# Shaping a nanobody against GrpE

How does a binder grip a surface where greasy side chains lie among charged and polar ones? This largely helical site on GrpE, from the Parcubacteria group, mixes isoleucines, leucines and prolines with lysines, an aspartate and amides, which are costly to bury without a partner.

Target sequence: MSEELKKEIEELKKKLEEAEKLKNEYLAGWQRARADFLNYKKEELERLGEMVKYAGETLILKILPILDNFEIAEKKLPEDLKNNENVKGILQIKNQILNFLKEQGVEEIKSVGERFDPNFHEVVEEVEMKDKEPGTIVEEIQKGYKINGRLLRPAKVKVAKKSN

Starting nanobody: QVQLQESGGGLVQAGGSLRLSCAASGSIYSIPVMGWYRQAPGKQRELVAHSFAIGLTSYADSVKGRFTISRDNAKNTVYLQMNSLKPEDTAVYYCNADVKDIDDNPGEYWGQGTQVTVSS

Co-folded model of the target and the binder:
Amino acid sequence: MSEELKKEIEELKKKLEEAEKLKNEYLAGWQRARADFLNYKKEELERLGEMVKYAGETLILKILPILDNFEIAEKKLPEDLKNNENVKGILQIKNQILNFLKEQGVEEIKSVGERFDPNFHEVVEEVEMKDKEPGTIVEEIQKGYKINGRLLRPAKVKVAKKSN
Amino acid sequence: QVQLQESGGGLVQAGGSLRLSCAASGSIYSIPVMGWYRQAPGKQRELVAHSFAIGLTSYADSVKGRFTISRDNAKNTVYLQMNSLKPEDTAVYYCNADVKDIDDNPGEYWGQGTQVTVSS
Repeated sequence: MSEELKKEIEELKKKLEEAEKLKNEYLAGWQRARADFLNYKKEELERLGEMVKYAGETLILKILPILDNFEIAEKKLPEDLKNNENVKGILQIKNQILNFLKEQGVEEIKSVGERFDPNFHEVVEEVEMKDKEPGTIVEEIQKGYKINGRLLRPAKVKVAKKSN
Repeated sequence: QVQLQESGGGLVQAGGSLRLSCAASGSIYSIPVMGWYRQAPGKQRELVAHSFAIGLTSYADSVKGRFTISRDNAKNTVYLQMNSLKPEDTAVYYCNADVKDIDDNPGEYWGQGTQVTVSS
């Protein structure tokens, strides 16, 4: 084997070694960048999930006044009109909406007959009542709602106060 | 904030007719209940008629067959057609609206009133 061929082989071995080193460095860099991207993607999907949850609760809050308008109309209907079959049909549709909200974890806050709870009720008026303990809710002006045990909107209520 | 504007009151002879109107502004939604109340001097305010957004109406017994309430949901306007008027119909007539708006403002609103006087 000529001395020229041995030199050429040694030169090619050095170039190959340098190329393999650079290849391994780029592969490690690519693997790190891929791992960082996958972690970033996972974190962004979690953040997006929280944003969707907040948006859903906000939409439910904006629907509640529409349900209040059903309640307003229902409370003012004369009793004989409440037995009208078309009225009953419309009220059943309201109940379908309420059942859908219940499936989403939305529940009405219990008010009339309960003790006032500042975590769930808002006092709009105190009323003198001889037959009720002070702090007992005697009237619900506006329905309150909670979602999965958390407050969405407090119930607006009238409470009993000490009689003279 | 819902605001109510009444019009159409005045002086009329017994047996005559008047038409009251009440326009509501400041609500994006149809108002679920609108109506008319009246108050004669020295008496309590009493219901005359209700109009429900679902198309139903109700009347006090004293005005059934003589008064007709109607509604234009697109304009949030209610009308009271008063026929066969009697002197006992003399009162201040108040428009009333009961609604929660999108901003959850208080639900019951009243107009300033319009005088109806029926002479014999």

All structures and effects on binding here are computed, not measured. Numbering is sequential along each chain, with no antibody scheme. Mutations are always in the binder, and each variant is built on and compared with the template, the best design so far.

## 1. K100L, E108D

Lys100 in CDR3 touches target Pro65 and Asp68, hydrogen-bonds to Asn69 and Gln142, and lies near Lys156; Glu108 grazes target Lys76. May I ask whether K100L with E108D is bad news for binding?

Prediction: No, good news, and this becomes the template. Leu100 keeps the packing without the hydrogen bonds, Asp108 has no steady partner, and binder Ser30 now bonds to target Asn69. Relieving repulsion from Lys156 may help, though neither mutation is tested alone.

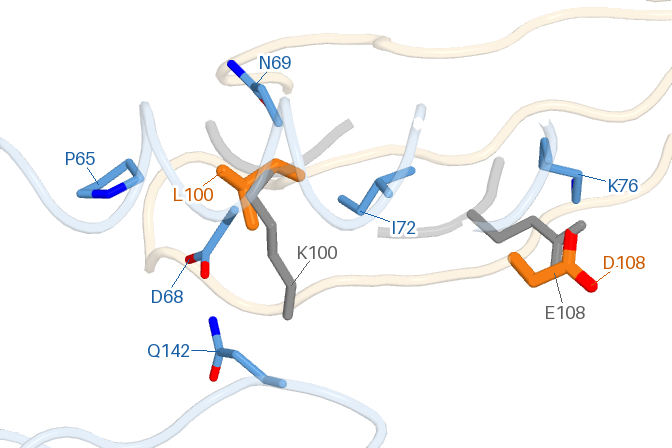
K100L and E108D, old side chains gray and new orange, with target Pro65, Asp68 and Lys76 in blue. Dashes in these pictures mark polar contacts in a single prediction; the discussion ignores those that don't recur across predictions.

## 2. F52H

Phe52 in CDR2 rests against target Ala73, Lys76 and Leu77. Weaker or stronger: the binder with F52H?

Prediction: Weaker. His52 touches Lys76 and hydrogen-bonds to its backbone but leaves Ala73 and Leu77. A smaller, polar ring probably covers this greasy patch less well.

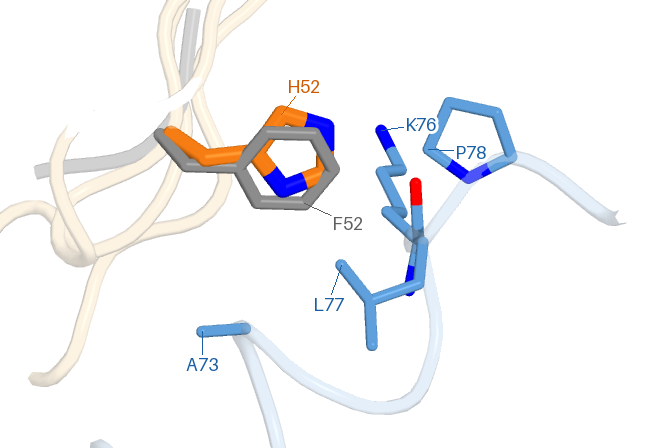
F52H beside target Ala73, Lys76 and Leu77.

## 3. V33A, I54L, L100W

Val33 in CDR1 touches target Ala73 and Lys76, Ile54 in CDR2 grazes Ile90, and Leu100 meets Pro65 and Asp68. Do V33A, I54L and L100W cost us any binding?

Prediction: Yes, a great deal. No reliable bound arrangement emerges, so contacts cannot explain the loss.

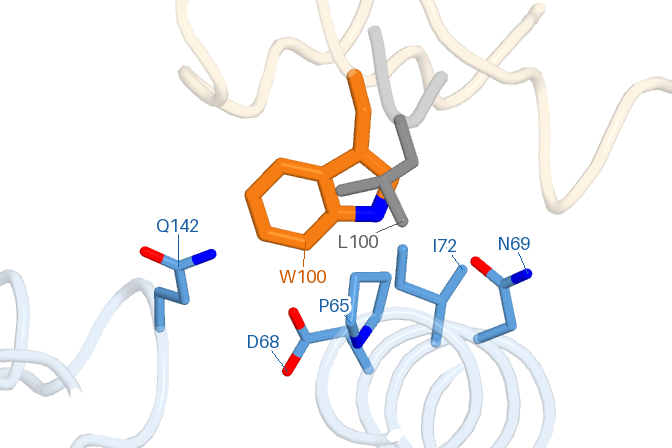
L100W beside target Pro65, Asp68 and Ile72.

## 4. F52D

Phe52 covers target Ala73, Lys76 and Leu77. Is F52D bad news for binding?

Prediction: Yes, very bad. The binder finds no convincing placement, probably because a short, charged side chain cannot replace a ring against nonpolar surface, even with a lysine nearby.

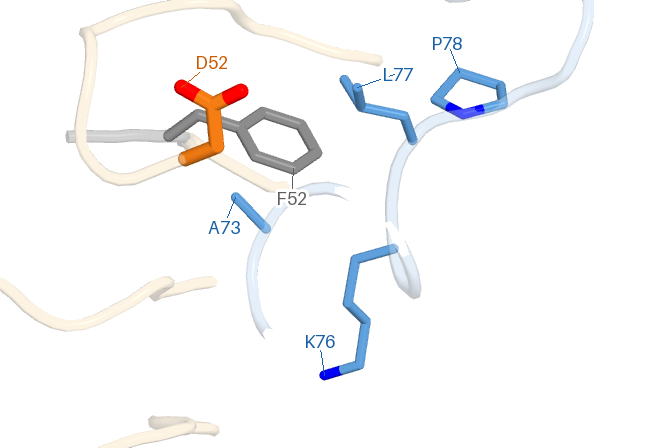
F52D overlaid on the template's pose, with target Ala73, Lys76 and Leu77.

## 5. F52K, L100W, N105G

Phe52 lies against target Ala73, Lys76 and Leu77, and Leu100 against Pro65 and Asp68; Asn105 in CDR3 hydrogen-bonds to target Lys156. Weaker or stronger with F52K, L100W and N105G?

Prediction: Far weaker, with no dependable complex. Losing the aromatic ring is a plausible cause, but the other mutations may contribute.

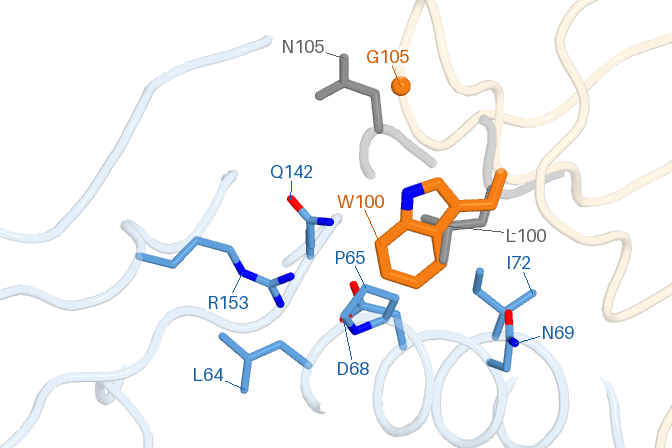
L100W and N105G overlaid on the template's pose, with target Pro65, Asp68 and Gln142.

## 6. D104N

Asp104 in CDR3 touches target Pro65 and makes a backbone hydrogen bond to Gln142. Does D104N cost us anything?

Prediction: No, it gains binding and becomes the template. Asn104 makes the same contacts, so charge may be the reason: in the starting design, Asp104 sits near the target's negative Asp68.

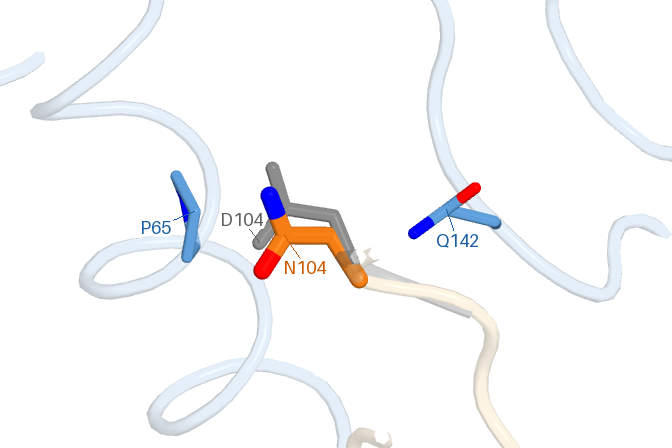
D104N beside target Pro65 and Gln142.

## 7. P32A, F52I, S58Q

Pro32 in CDR1 touches target Asn69 and Ile72. In CDR2, Phe52 covers target Ala73, Lys76 and Leu77, and Ser58 meets Pro78. Are P32A, F52I and S58Q bad news?

Prediction: Yes, very bad. The replacements keep their partners, although binder His50 loses target Lys76. That hardly explains so large a drop; proline's rigidity or phenylalanine's flat shape may matter.

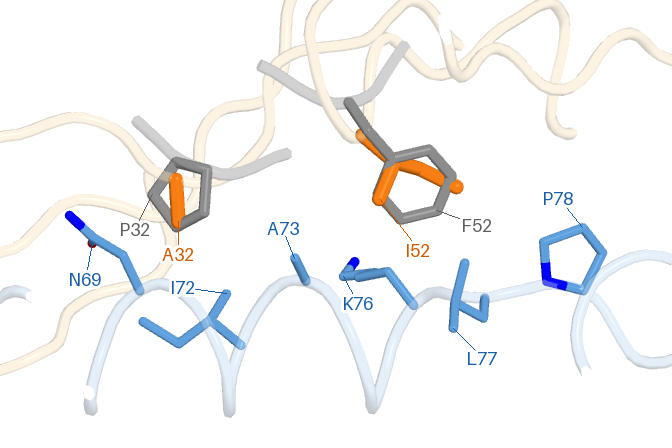
F52I and P32A beside target Asn69, Ile72, Ala73 and Lys76.

## 8. V33Y, N104P

Val33 sits against target Ala73 and Lys76, while Asn104 touches Pro65 and bonds through its backbone to Gln142. Weaker or stronger with V33Y and N104P?

Prediction: Much weaker, and the binder's position is uncertain. Tyrosine may crowd the helix, or proline may distort CDR3.

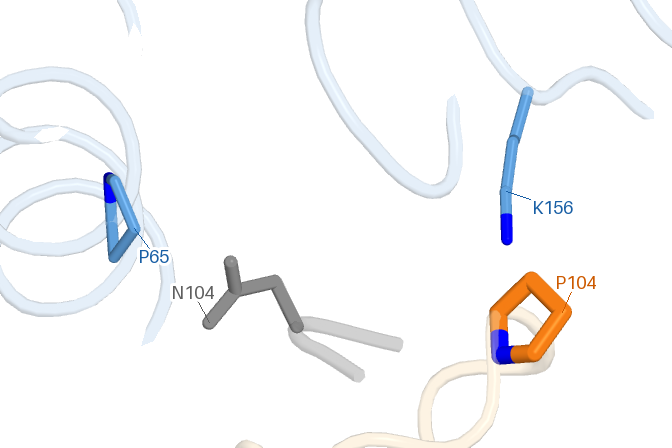
N104P overlaid on the template's pose, with target Pro65 and Lys156.

## 9. V33T, P106V

Val33 contacts target Ala73 and Lys76; Pro106 in CDR3 contacts target Gln142. Do V33T and P106V cost us anything?

Prediction: Yes, binding is lost. Thr33 gives up Ala73, while Val106 adds target Ile72 and Ile141. Polarity at position 33 or a looser loop may outweigh the added packing.

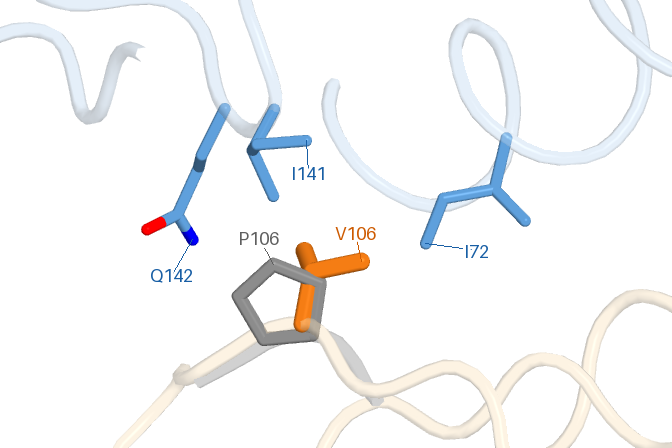
P106V beside target Ile72, Ile141 and Gln142.

## 10. D98S, V99G, N105D

In CDR3, Asp98 touches target Ile72 and forms a salt bridge with Lys76, Val99 has no steady partner, and Asn105 hydrogen-bonds to target Lys156. May I ask whether D98S, V99G and N105D are bad news?

Prediction: No, good news, and all three enter the template. Ser98 and Gly99 only brush the target, but Asp105 forms a salt bridge with Lys156. Binder Asp108 takes over Lys76, and binder Val33 reaches Ile72. Pairing both lysines plausibly explains the joint gain.

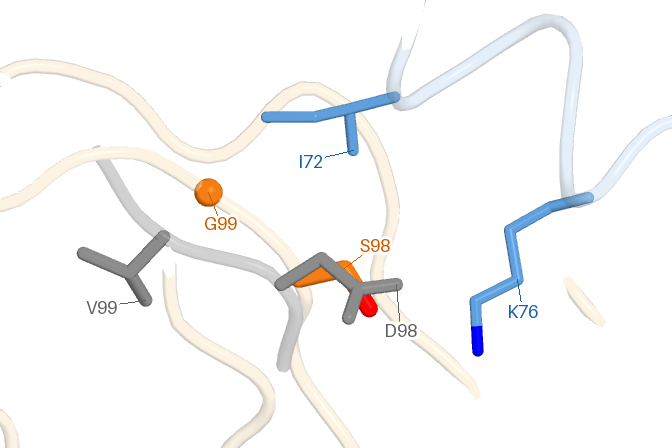
D98S and V99G beside target Ile72 and Lys76.

## 11. P32D, F52L, D105E

Pro32 meets target Asn69 and Ile72, Phe52 covers Ala73, Lys76 and Leu77, and Asp105 pairs with Lys156. Weaker or stronger with P32D, F52L and D105E?

Prediction: Far weaker, without a trustworthy complex. A charge beside Ile72 and the missing ring are both suspects.

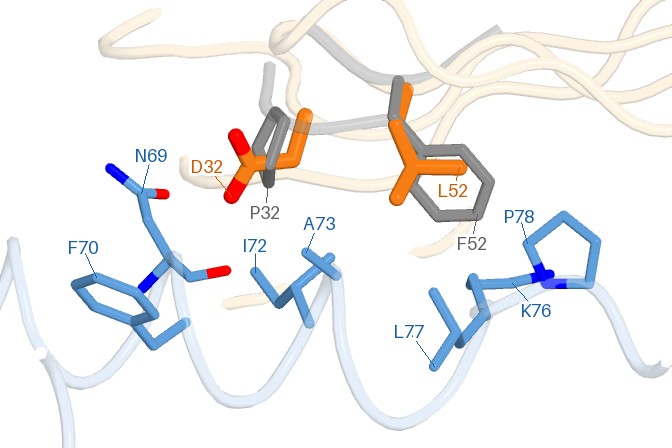
P32D and F52L beside target Asn69, Ile72, Ala73 and Leu77.

## 12. F52Q, I54G, T57K

In CDR2, Phe52 rests on target Ala73, Lys76 and Leu77, while Ile54 and Thr57 graze target Ile90 and Leu81 respectively. Do F52Q, I54G and T57K cost us binding?

Prediction: Yes, heavily. Gln52 only hydrogen-bonds to the Ala73 backbone, and Gly54 and Lys57 make no lasting contact. Binder Leu56 picks up Leu81, apparently too little to replace the lost nonpolar cover.

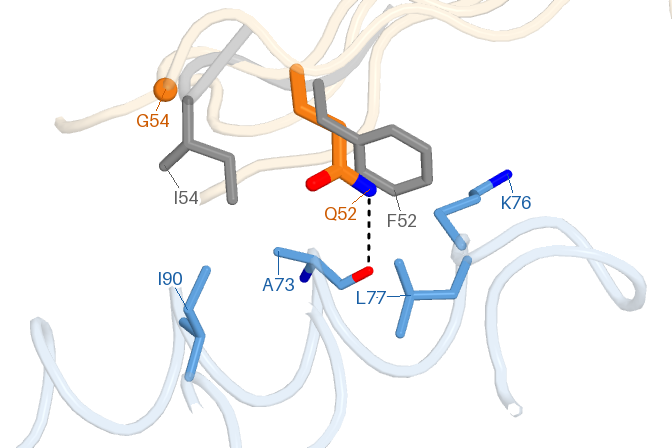
F52Q and I54G beside target Ala73, Leu77 and Ile90.

## 13. S30L, F52W

Ser30 in CDR1 hydrogen-bonds to target Asn69, and Phe52 touches Ala73, Lys76 and Leu77. Are S30L and F52W bad news?

Prediction: Yes, they are. Leu30 bonds to Asn69 through its backbone, and Trp52 adds target Pro78 and a bond to the Ala73 backbone. However, binder Val33, His50 and Ser58 lose Ile72, Lys76 and Pro78 respectively, so the larger ring may displace its neighbors.

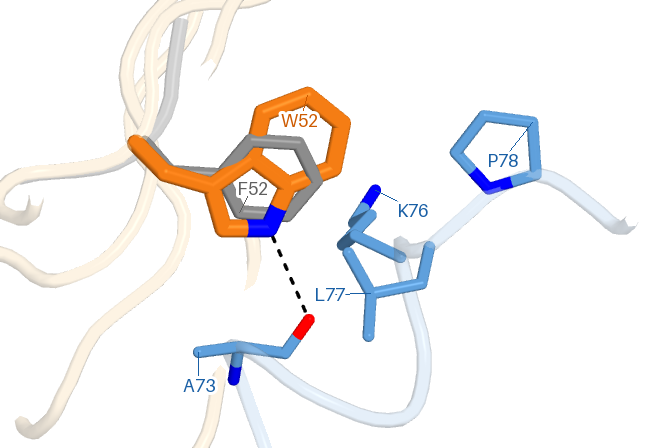
F52W beside target Ala73, Lys76, Leu77 and Pro78.

## 14. P32S, L100K, D108Y

Pro32 touches target Asn69 and Ile72, Leu100 covers Pro65, Asp68 and Ile72, and Asp108 pairs with Lys76. Weaker or stronger with P32S, L100K and D108Y?

Prediction: Much weaker, with no settled placement. Tyrosine cannot keep the salt bridge, and nonpolar packing probably suffers too.

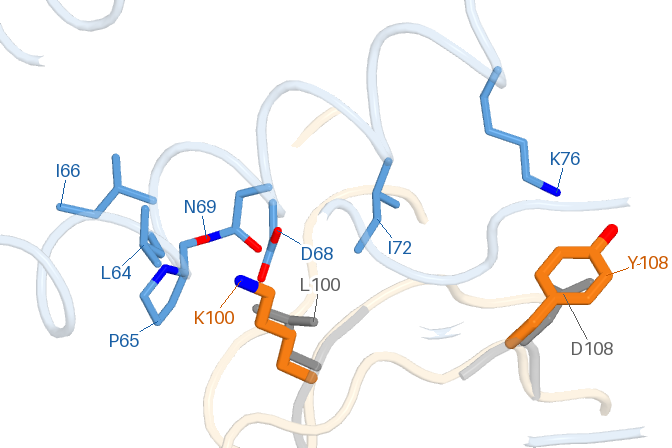
D108Y and L100K overlaid on the template's pose, with target Pro65, Asp68, Ile72 and Lys76.

## 15. D103N, N104G, D105N

Asp103 in CDR3 has no steady partner, Asn104 contacts target Pro65 and Gln142, and Asp105 pairs with Lys156. Do D103N, N104G and D105N cost us anything?

Prediction: No, binding roughly holds, and the template stays. Asn103 remains free, Gly104 loses Pro65 but keeps the backbone bond to Gln142, and Asn105 hydrogen-bonds to Lys156. This stretch seems tolerant, though opposing effects could cancel.

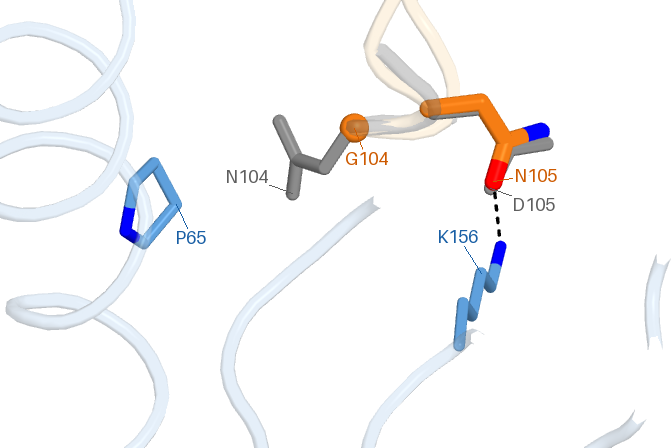
N104G and D105N beside target Pro65 and Lys156.

## 16. V33L, G99I, D108N

Val33 nestles against target Ile72, Ala73 and Lys76, Gly99 brushes Ile72, and Asp108 pairs with Lys76. Are V33L, G99I and D108N bad news?

Prediction: Yes, very bad, and no credible complex forms. Added bulk near Ile72 or the lost charge pairing could be responsible.

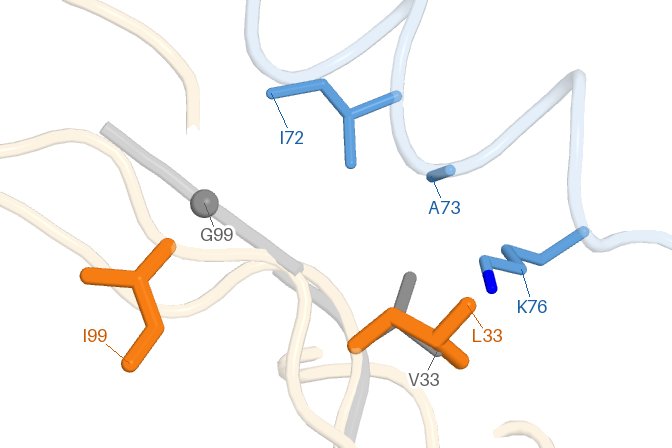
V33L and G99I overlaid on the template's pose, with target Ile72, Ala73 and Lys76.

## What does this target want?

The best design is variant 10, carrying D98S, V99G, K100L, D104N, N105D and E108D. It is predicted to bind far better than the start, with a confidently modelled interface.

Final sequence: QVQLQESGGGLVQAGGSLRLSCAASGSIYSIPVMGWYRQAPGKQRELVAHSFAIGLTSYADSVKGRFTISRDNAKNTVYLQMNSLKPEDTAVYYCNASGLDIDNDPGDYWGQGTQVTVSS

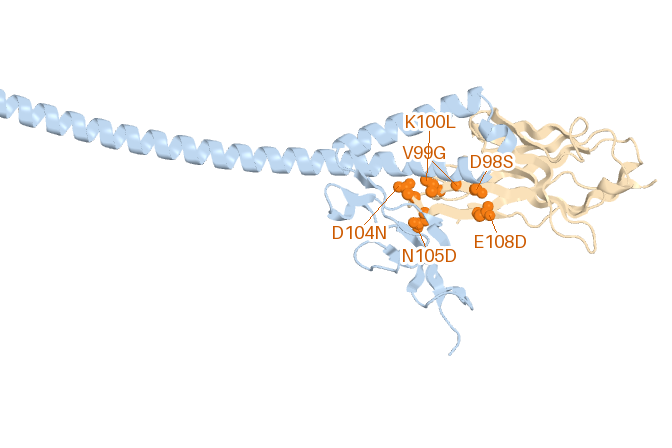
The final complex, target pale blue and binder pale orange, with side chains that differ from the start as orange spheres.

The predictions favor a nonpolar center: binder Pro32, Val33 and Leu100 around target Ile72, and Phe52 over target Ala73, Lys76 and Leu77. Phenylalanine has the firmest support, since the other three change only alongside other mutations.

Around this center, they favor an acidic partner for target Lys76, supplied by Asp108, and aspartate or asparagine at binder position 105 for target Lys156. At position 104, whose backbone bonds to target Gln142, neutral asparagine does better than aspartate.

They argue against polar or charged residues at position 52 and, less certainly, against resizing Phe52 or Val33, replacing Pro32, putting tryptophan or lysine at 100, or leaving target Lys76 without its acidic partner.